The target is an Hpt domain-containing protein from Pedobacter: MCDSNNVDKPLNLSYLEKISGTNTKFIITTIDLFNSHVPKLMEEIEDAIALQNWDKIAFLVHKMKTSFGYLGREDIIEDLLEIEQFALTKVGVANIVFCFGHVKASINKLSAQLIHYKNQLAN

The starting binder is a nanobody: QVQLVESGGGLVQPGGSLRLSCVASGFTFSSSRRASMGWFRQAPGKEREGLSLILNRGGGRTSYSDSVKGRFTISRDNAKNTVYLQMNSLKPEDTAVYYCVAYLSKIFSTRPYWGQGTQVTVSS

Predicted starting complex, target first:
């Protein structure tokens, strides 16, 4: 449950690179969209958790999953699915705080990896 | 197509026990890594209430609502593609239609599938 050793997972953009071909602008745009949207979503989710607004947590987490489709982080998507399930059913909601803490750590590391990767493409 | 069929409801006296069954078809629960199954109930005039969930992740982790913790137990039989709800120490306030639910999560969709429901009535 949301407690694998995912925080230190190496960046693997092989799928994003495959679908982008030689189009580095597509990769850069994907990274920029991730870094502009995902931090805002994380803040909204934290606010919803503090208010115990289960329906809003489910909505926001569902929305956040779409940001990870190309990034080789199925482990993050699976953790978000679990959080969404606790919020939708209102069964086991105490797990949400712990689970999101792990997801947040992994997302912060991924964001830094993506920024570094983008800077290498500029060269 | 996904179908969930509940059985095992009925009339029982306060303090009694019932075991509900939910047979799933259209998917195999034990092999659907992202799947979960569980039970909800709806009493007359009330909103549908989540009771228990069993998640295939983590080897079948179970969770309960506070209203039924310690009295109800969720379990599964993978060979029969079936989930159970053992209900002990039943009270009149447990009277409701009990629904099986399955969540077959995809990256962009977390749509629940519902059974038809089975009536449980706790009355002397």
């Amino acid at each position: 449950m949301c407690d694998s050793n995912n925080v230190d997972k190496p960046l693997n953009l092989s799928y994003l690179e495959k679908i982008s071909g030689t189009n580095t602008k597509f990769i850069i745009t994907t990274i920029d969209l991730f870094n502009s949207h995902v931090p805002k979503l994380m803040e909204e989710i934290e606010d919803a958790i503090a208010l115990q607004n289960w329906d809003k947590i489910a909505f926001l987490v569902h929305k956040m999953k779409t940001s990870f489709g190309y990034l080789g982080r199925e482990d993050i998507i699976e953790d978000l699915l679990e959080i969404e399930q606790f919020a939708l059913t209102k069964v086991g909601v105490a797990n949400i705080v712990f689970c999101f803490g792990h997801v947040k750590a992994s997302i912060n590391k991924l964001s830094a990896q993506l920024i570094h990767y983008k800077n290498q493409l500029a060269n | 197509q996904v179908q969930l069929v509940e059985s095992g409801g009925g009339l029982v006296q306060p303090g009694g026990s019932l075991r509900l069954s939910c047979v799933a078809s259209g998917f195999t629960f034990s092999s659907s890594r992202r799947a979960s199954m569980g039970w909800f109930r709806q009493a007359p005039g009330k909103e549908r209430e989540g009771l228990s969930l069993i998640l295939n992740r983590g080897g079948g982790r179970t969770s309960y609502s506070d209203s039924v913790k310690g009295r109800f137990t969720i379990s599964r039989d993978n060979a029969k593609n079936t989930v159970y709800l053992q209900m002990n120490s039943l009270k009149p306030e447990d009277t409701a239609v009990y629904y099986c639910v399955a969540y077959l999560s995809k990256i962009f969709s977390t749509r629940p599938y519902w059974g038809q429901g089975t009536q449980v009535t706790v009355s002397s």

The site is mostly helical. The nanobody's CDR1 and CDR2 face an acidic stretch, where Arg33, Arg34 and Arg57 form salt bridges with the target's Glu74, Glu78, Asp79 and Glu82. Binder residues Ser36, Phe40, Leu53 and Tyr103 gather around the target's Gln85 and Thr89, while CDR3 also reaches across to its Lys65 and Thr66.

Numbering is sequential along each chain. Below, Met1, Cys2 and all residues from 62 to 91 are the target's, and the rest are the binder's. The structures and binding effects all come from computation, and experiments might show otherwise.

The first mutant is R33K/S36T/S109T. In the parent, Arg33 pairs with Glu78, Ser36 hydrogen-bonds to Gln85, and Ser109 grazes His62. The modelled interaction is essentially unchanged, and the parent stays. Thr36 keeps the hydrogen bond, but Lys33 finds no stable partner, so this salt bridge seems dispensable, at least while a positive charge remains nearby.

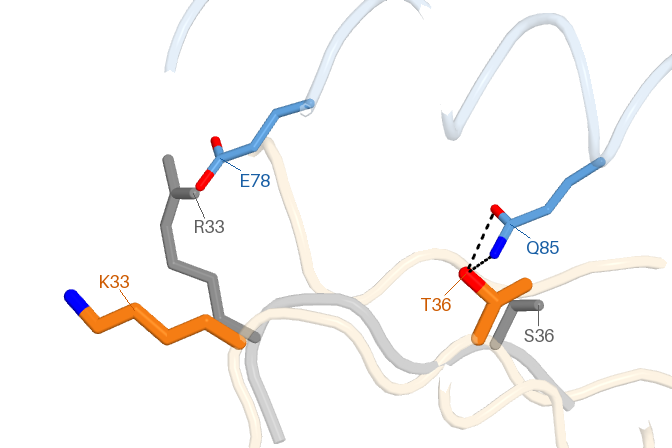
S36T and R33K beside Glu78 and Gln85, with old side chains in gray, new ones in orange and target residues in blue. In every panel, a dashed line is a polar contact in that particular model; the description keeps to bonds found in a majority of the models.

R33N/S36T/S109Y alters the same contacts with Glu78, Gln85 and His62. It is predicted to impair binding, and the complex cannot be modelled reliably. Since Thr36 was tolerated before, suspicion falls on the lost charge at 33 or the added bulk at 109.

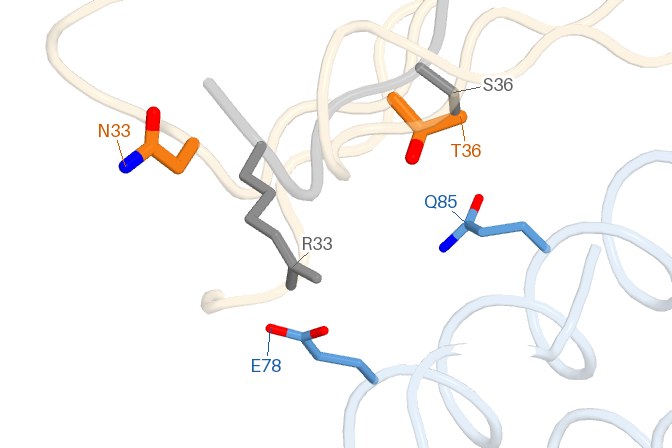
S36T and R33N with the target's Glu78 and Gln85.

F108Y adds a hydroxyl to a CDR3 ring that rests on Thr66. The substitution is computed to be favorable and is carried forward. Tyr108 lies against both Lys65 and Thr66, and the broader contact may outweigh the loss of Thr110's hydrogen bond to Glu84.

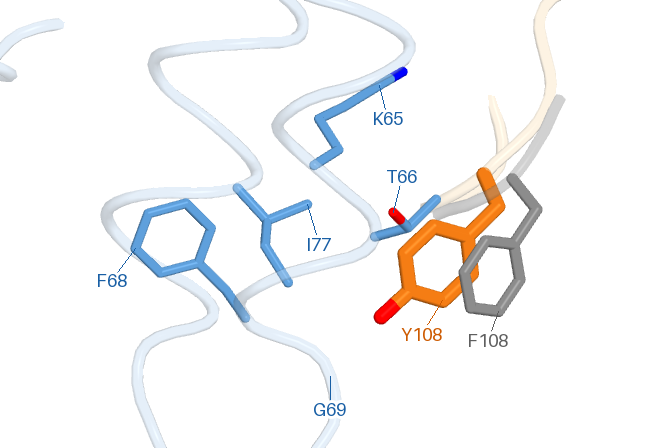
F108Y among the target's Lys65, Thr66, Phe68, Gly69 and Ile77.

R33G/R61N/I107V involves all three CDRs. In the new parent, Arg33 pairs with Glu78, Arg61 pairs with Glu82, and Ile107 leans on Ile77. The modelled interaction gets weaker. All three contacts disappear, as does Arg57's hydrogen bond to the Glu78 backbone, so no single substitution can take the blame.

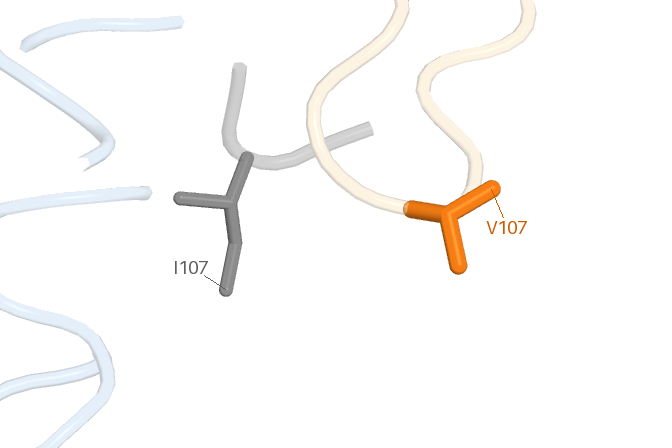
I107V, with the parent superimposed on the mutant's pose.

R33Y on its own swaps that partner of Glu78 for an aromatic residue. This mutant is expected to be a much weaker binder. Tyr33 only brushes Glu78, and Leu55 loses contact with Phe86. With lysine tolerated and every neutral replacement appearing in a poorer mutant, charge is probably what counts at 33.

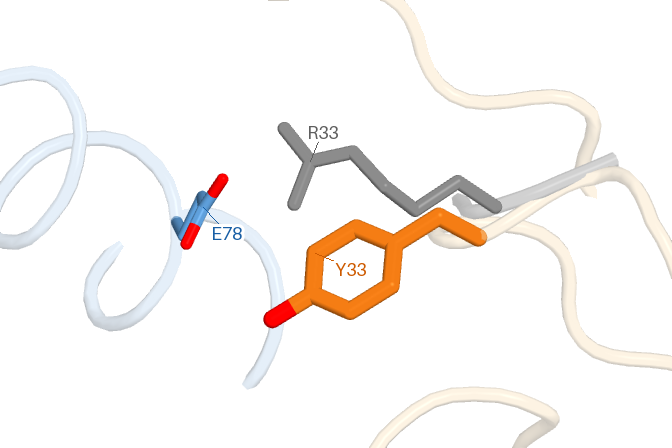
R33Y next to the target's Glu78.

K106F replaces a CDR3 lysine that just reaches Leu81. The substitution is computed to be unfavorable. Phe106 makes only glancing contact with Lys65, so the contacts explain little; perhaps the hydrophobic ring has nowhere to bury itself.

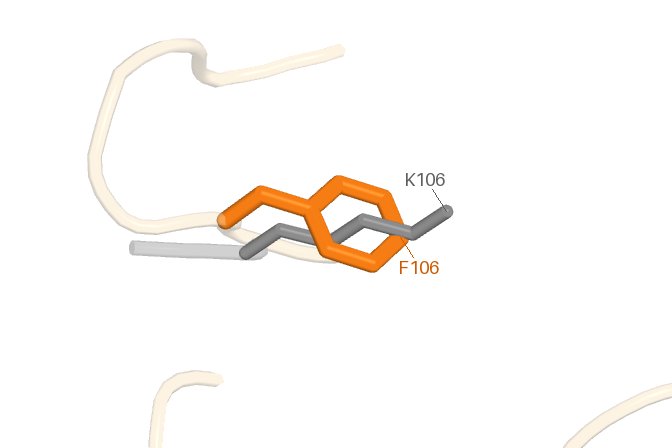
K106F in the binder's CDR3.

S36H/Y103T/T110K changes Ser36, which bonds to Gln85, Tyr103, which covers Gln85 and Thr89, and Thr110, which sits loosely by Leu81 and Glu84. It is predicted to impair binding severely, and no convincing arrangement of the complex emerges. Disturbing two partners of Gln85 is a plausible cause, though the new lysine may contribute.

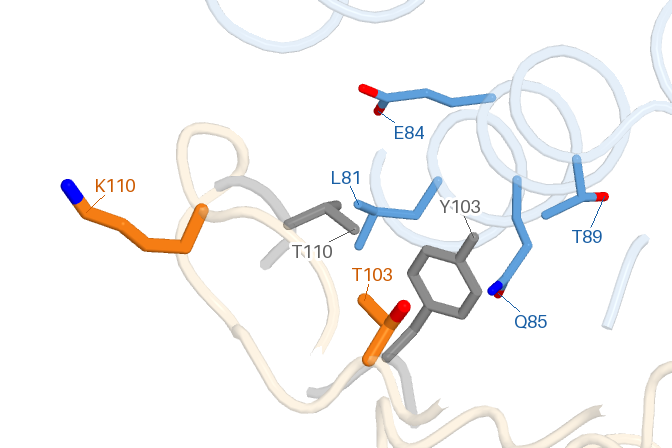
Y103T and T110K placed on the parent's pose, near Leu81, Glu84, Gln85 and Thr89.

Next comes L55I/R57Y/K106N. Leu55 touches Glu82 and Phe86; Arg57 contacts Met1 and bridges to Glu78, Asp79 and Glu82; Lys106 skims Leu81. The modelled interaction gets much stronger, and this mutant becomes the parent. Ile55 keeps Phe86, Tyr57 lies along Glu78, Leu81 and Glu82, and the Asn106 backbone hydrogen-bonds to Lys65. Nearby, Ile107 gains Lys65 and Thr66, and the Tyr108 backbone bonds to His62. A ring covering leucine and the glutamates' aliphatic stems may be worth more than exposed salt bridges, and CDR3 seems better seated, but the three contributions cannot be separated.

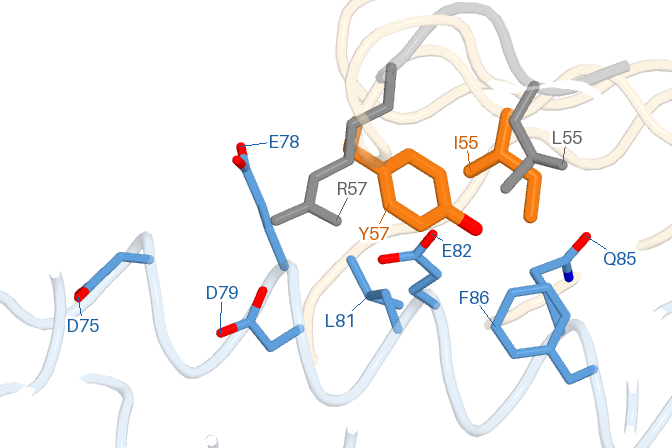
R57Y and L55I facing target residues including Glu78, Leu81, Glu82 and Phe86.

S109T adds a methyl group to the serine at the edge of His62. Predicted binding stays about the same, and the parent is retained. Thr109 only skirts His62 and Lys65, while Thr110 trades packing on Leu88 for Glu84. Position 109 looks peripheral.

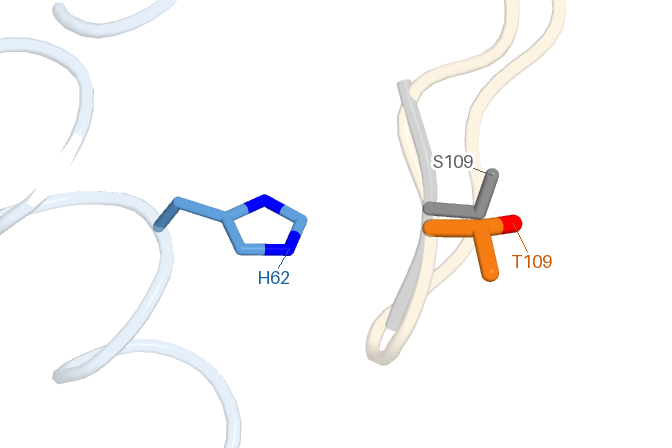
S109T near the target's His62.

N106I replaces the asparagine whose backbone bonds to Lys65. It is computed to be strongly unfavorable. Ile106 holds no lasting contact, the nanobody shifts, Arg34 loses Glu78, and Leu53 leaves Val91. Isoleucine has the same backbone groups, so the effect is probably indirect, with its branched, nonpolar side chain favoring another loop shape.

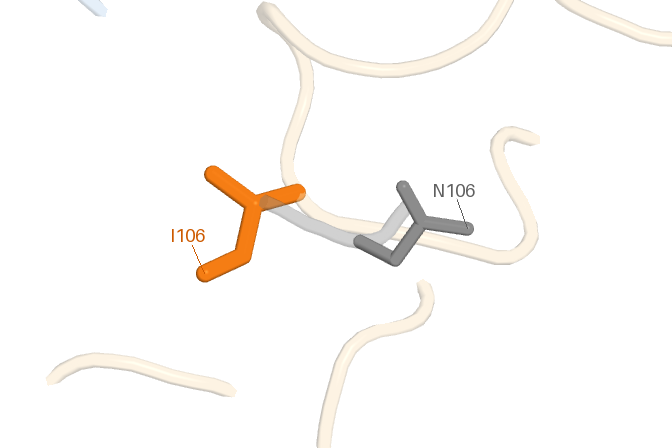
N106I, with the parent overlaid on the mutant's pose.

R61V/N106W/I107Q changes that asparagine again, along with Arg61, which holds Met1 and Glu82, and Ile107, which sits against Lys65, Thr66 and Ile77. The mutant is expected to bind far more weakly. Val61 still touches Met1 but loses the polar interactions, and neither Trp106 nor Gln107 settles on the target. Losses in both loops probably add up.

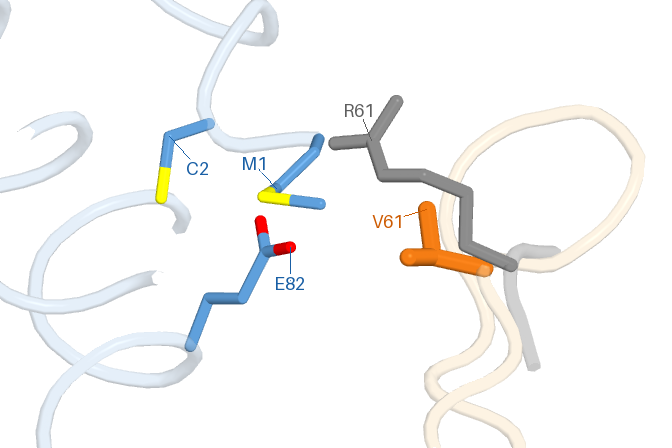
R61V with the target's Met1, Cys2 and Glu82.

Y103S removes the CDR3 ring that spans Gln85 and Thr89. The modelled interaction gets much weaker. Ser103 scarcely reaches Gln85, and packing is also lost between Arg34 and Glu78 and between Thr110 and Leu88. Serine appears too small to cover this part of the helix.

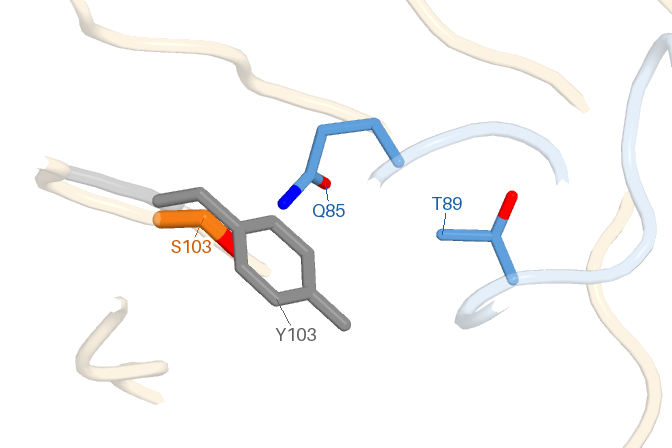
Y103S opposite the target's Gln85 and Thr89.

I55F enlarges the CDR2 residue that rests on Phe86. It is predicted to impair binding greatly. Phe55 touches more of the target, reaching Glu82, Gln85 and Phe86, but CDR3 loses its hydrogen bonds to Lys65 and Glu84. The extra bulk may keep the rest of the nanobody from seating closely.

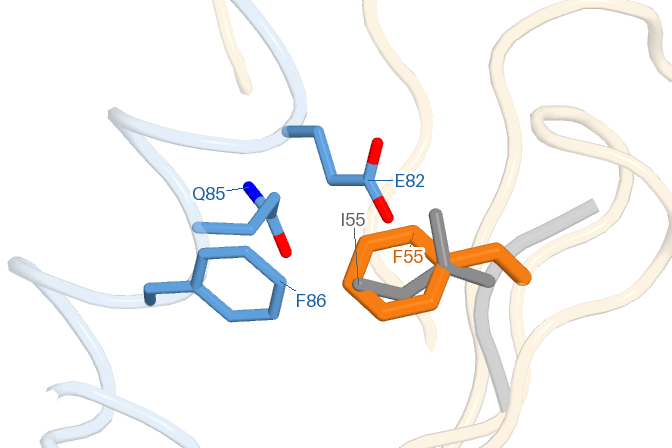
I55F beside the target's Glu82, Gln85 and Phe86.

Y57M/I107Y/S109Y replaces the tyrosine over Glu78, Leu81 and Glu82, the isoleucine against Lys65, Thr66 and Ile77, and the serine near His62. The combination is computed to be highly unfavorable. Met57 makes no persistent contact, Tyr107 exchanges Lys65 and Thr66 for Gly69, and Tyr109 stays marginal. The Arg34 bridge to Glu78 and the Ser36 bond to Gln85 also break. Altered packing at 57 and 107 is a likely cause, though neither is tested alone.

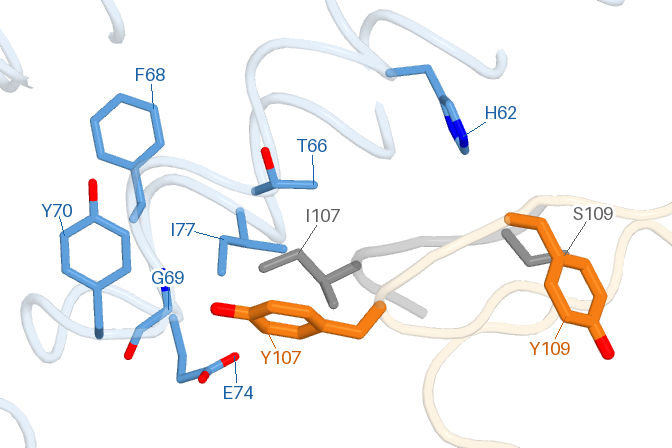
I107Y and S109Y with target residues including His62, Thr66, Gly69 and Ile77.

Y103Q puts a flexible amide in place of the ring on Gln85 and Thr89. This mutant is expected to be a far weaker binder. Gln103 keeps Gln85 but misses Thr89, and Asn106 loses its bond to Lys65. Together with the serine result, this suggests that 103 needs a side chain broad enough to cover both target residues.

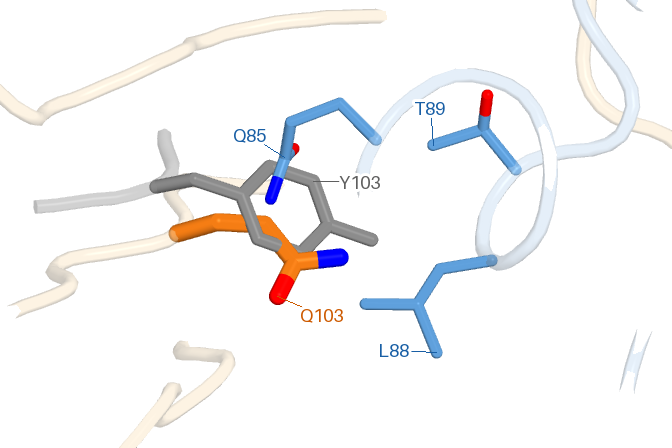
Y103Q near the target's Gln85, Leu88 and Thr89.

L53Y replaces the CDR2 leucine lying against Thr89 and Val91. The modelled interaction gets weaker. Tyr53 keeps both contacts and adds Gln85 and Phe86, yet Arg33 and Arg34 lose their salt bridges to Glu78. As at 55, a larger residue seems to gain local contact at the expense of interactions elsewhere.

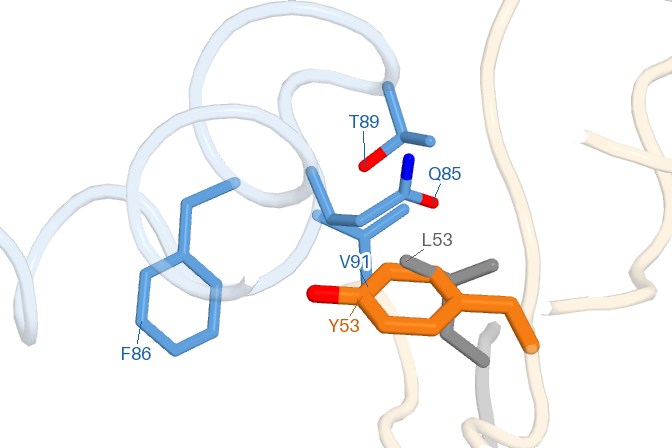
L53Y among the target's Gln85, Phe86, Thr89 and Val91.

The best design of the series carries L55I/R57Y/K106N/F108Y. Its interface is modelled with confidence, and it is predicted to bind much more strongly than the starting nanobody.

Its sequence is: QVQLVESGGGLVQPGGSLRLSCVASGFTFSSSRRASMGWFRQAPGKEREGLSLIINYGGGRTSYSDSVKGRFTISRDNAKNTVYLQMNSLKPEDTAVYYCVAYLSNIYSTRPYWGQGTQVTVSS

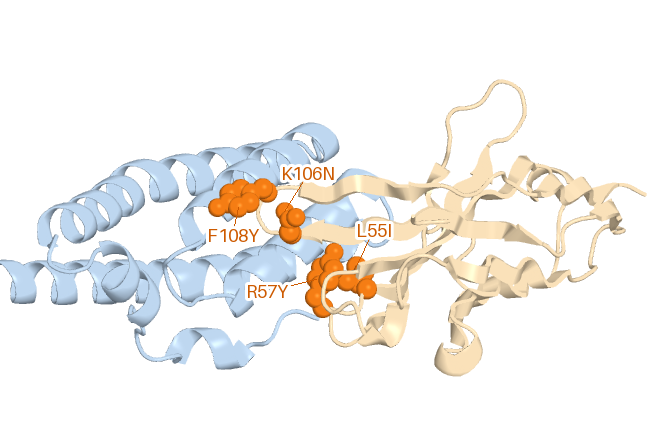
The final complex, with the target in pale blue, the binder in pale orange and the side chains that differ from the start as orange spheres.

For this target, the predictions favor positive charge at binder positions 33 and 34, facing Glu74 and Glu78. Along the same helix, they favor tyrosine at 103 over Gln85 and Thr89, and medium-sized aliphatic residues at 53 and 55 against Thr89, Val91 and Phe86. The best design also has tyrosine at 57 over Leu81, arginine at 61 by Glu82 and a small hydroxyl residue at 36 by Gln85, although the evidence for these comes from combined substitutions. Around Lys65 and Thr66, the preferred set is asparagine at 106, isoleucine at 107 and tyrosine at 108, with serine or threonine at 109.

The predictions argue against neutral residues at 33, aromatic rings at 53 or 55, smaller side chains at 103 and hydrophobic ones at 106. Added contact at one position appears worthwhile only if CDR1 keeps its hold on the acidic stretch and CDR3 stays seated on Lys65.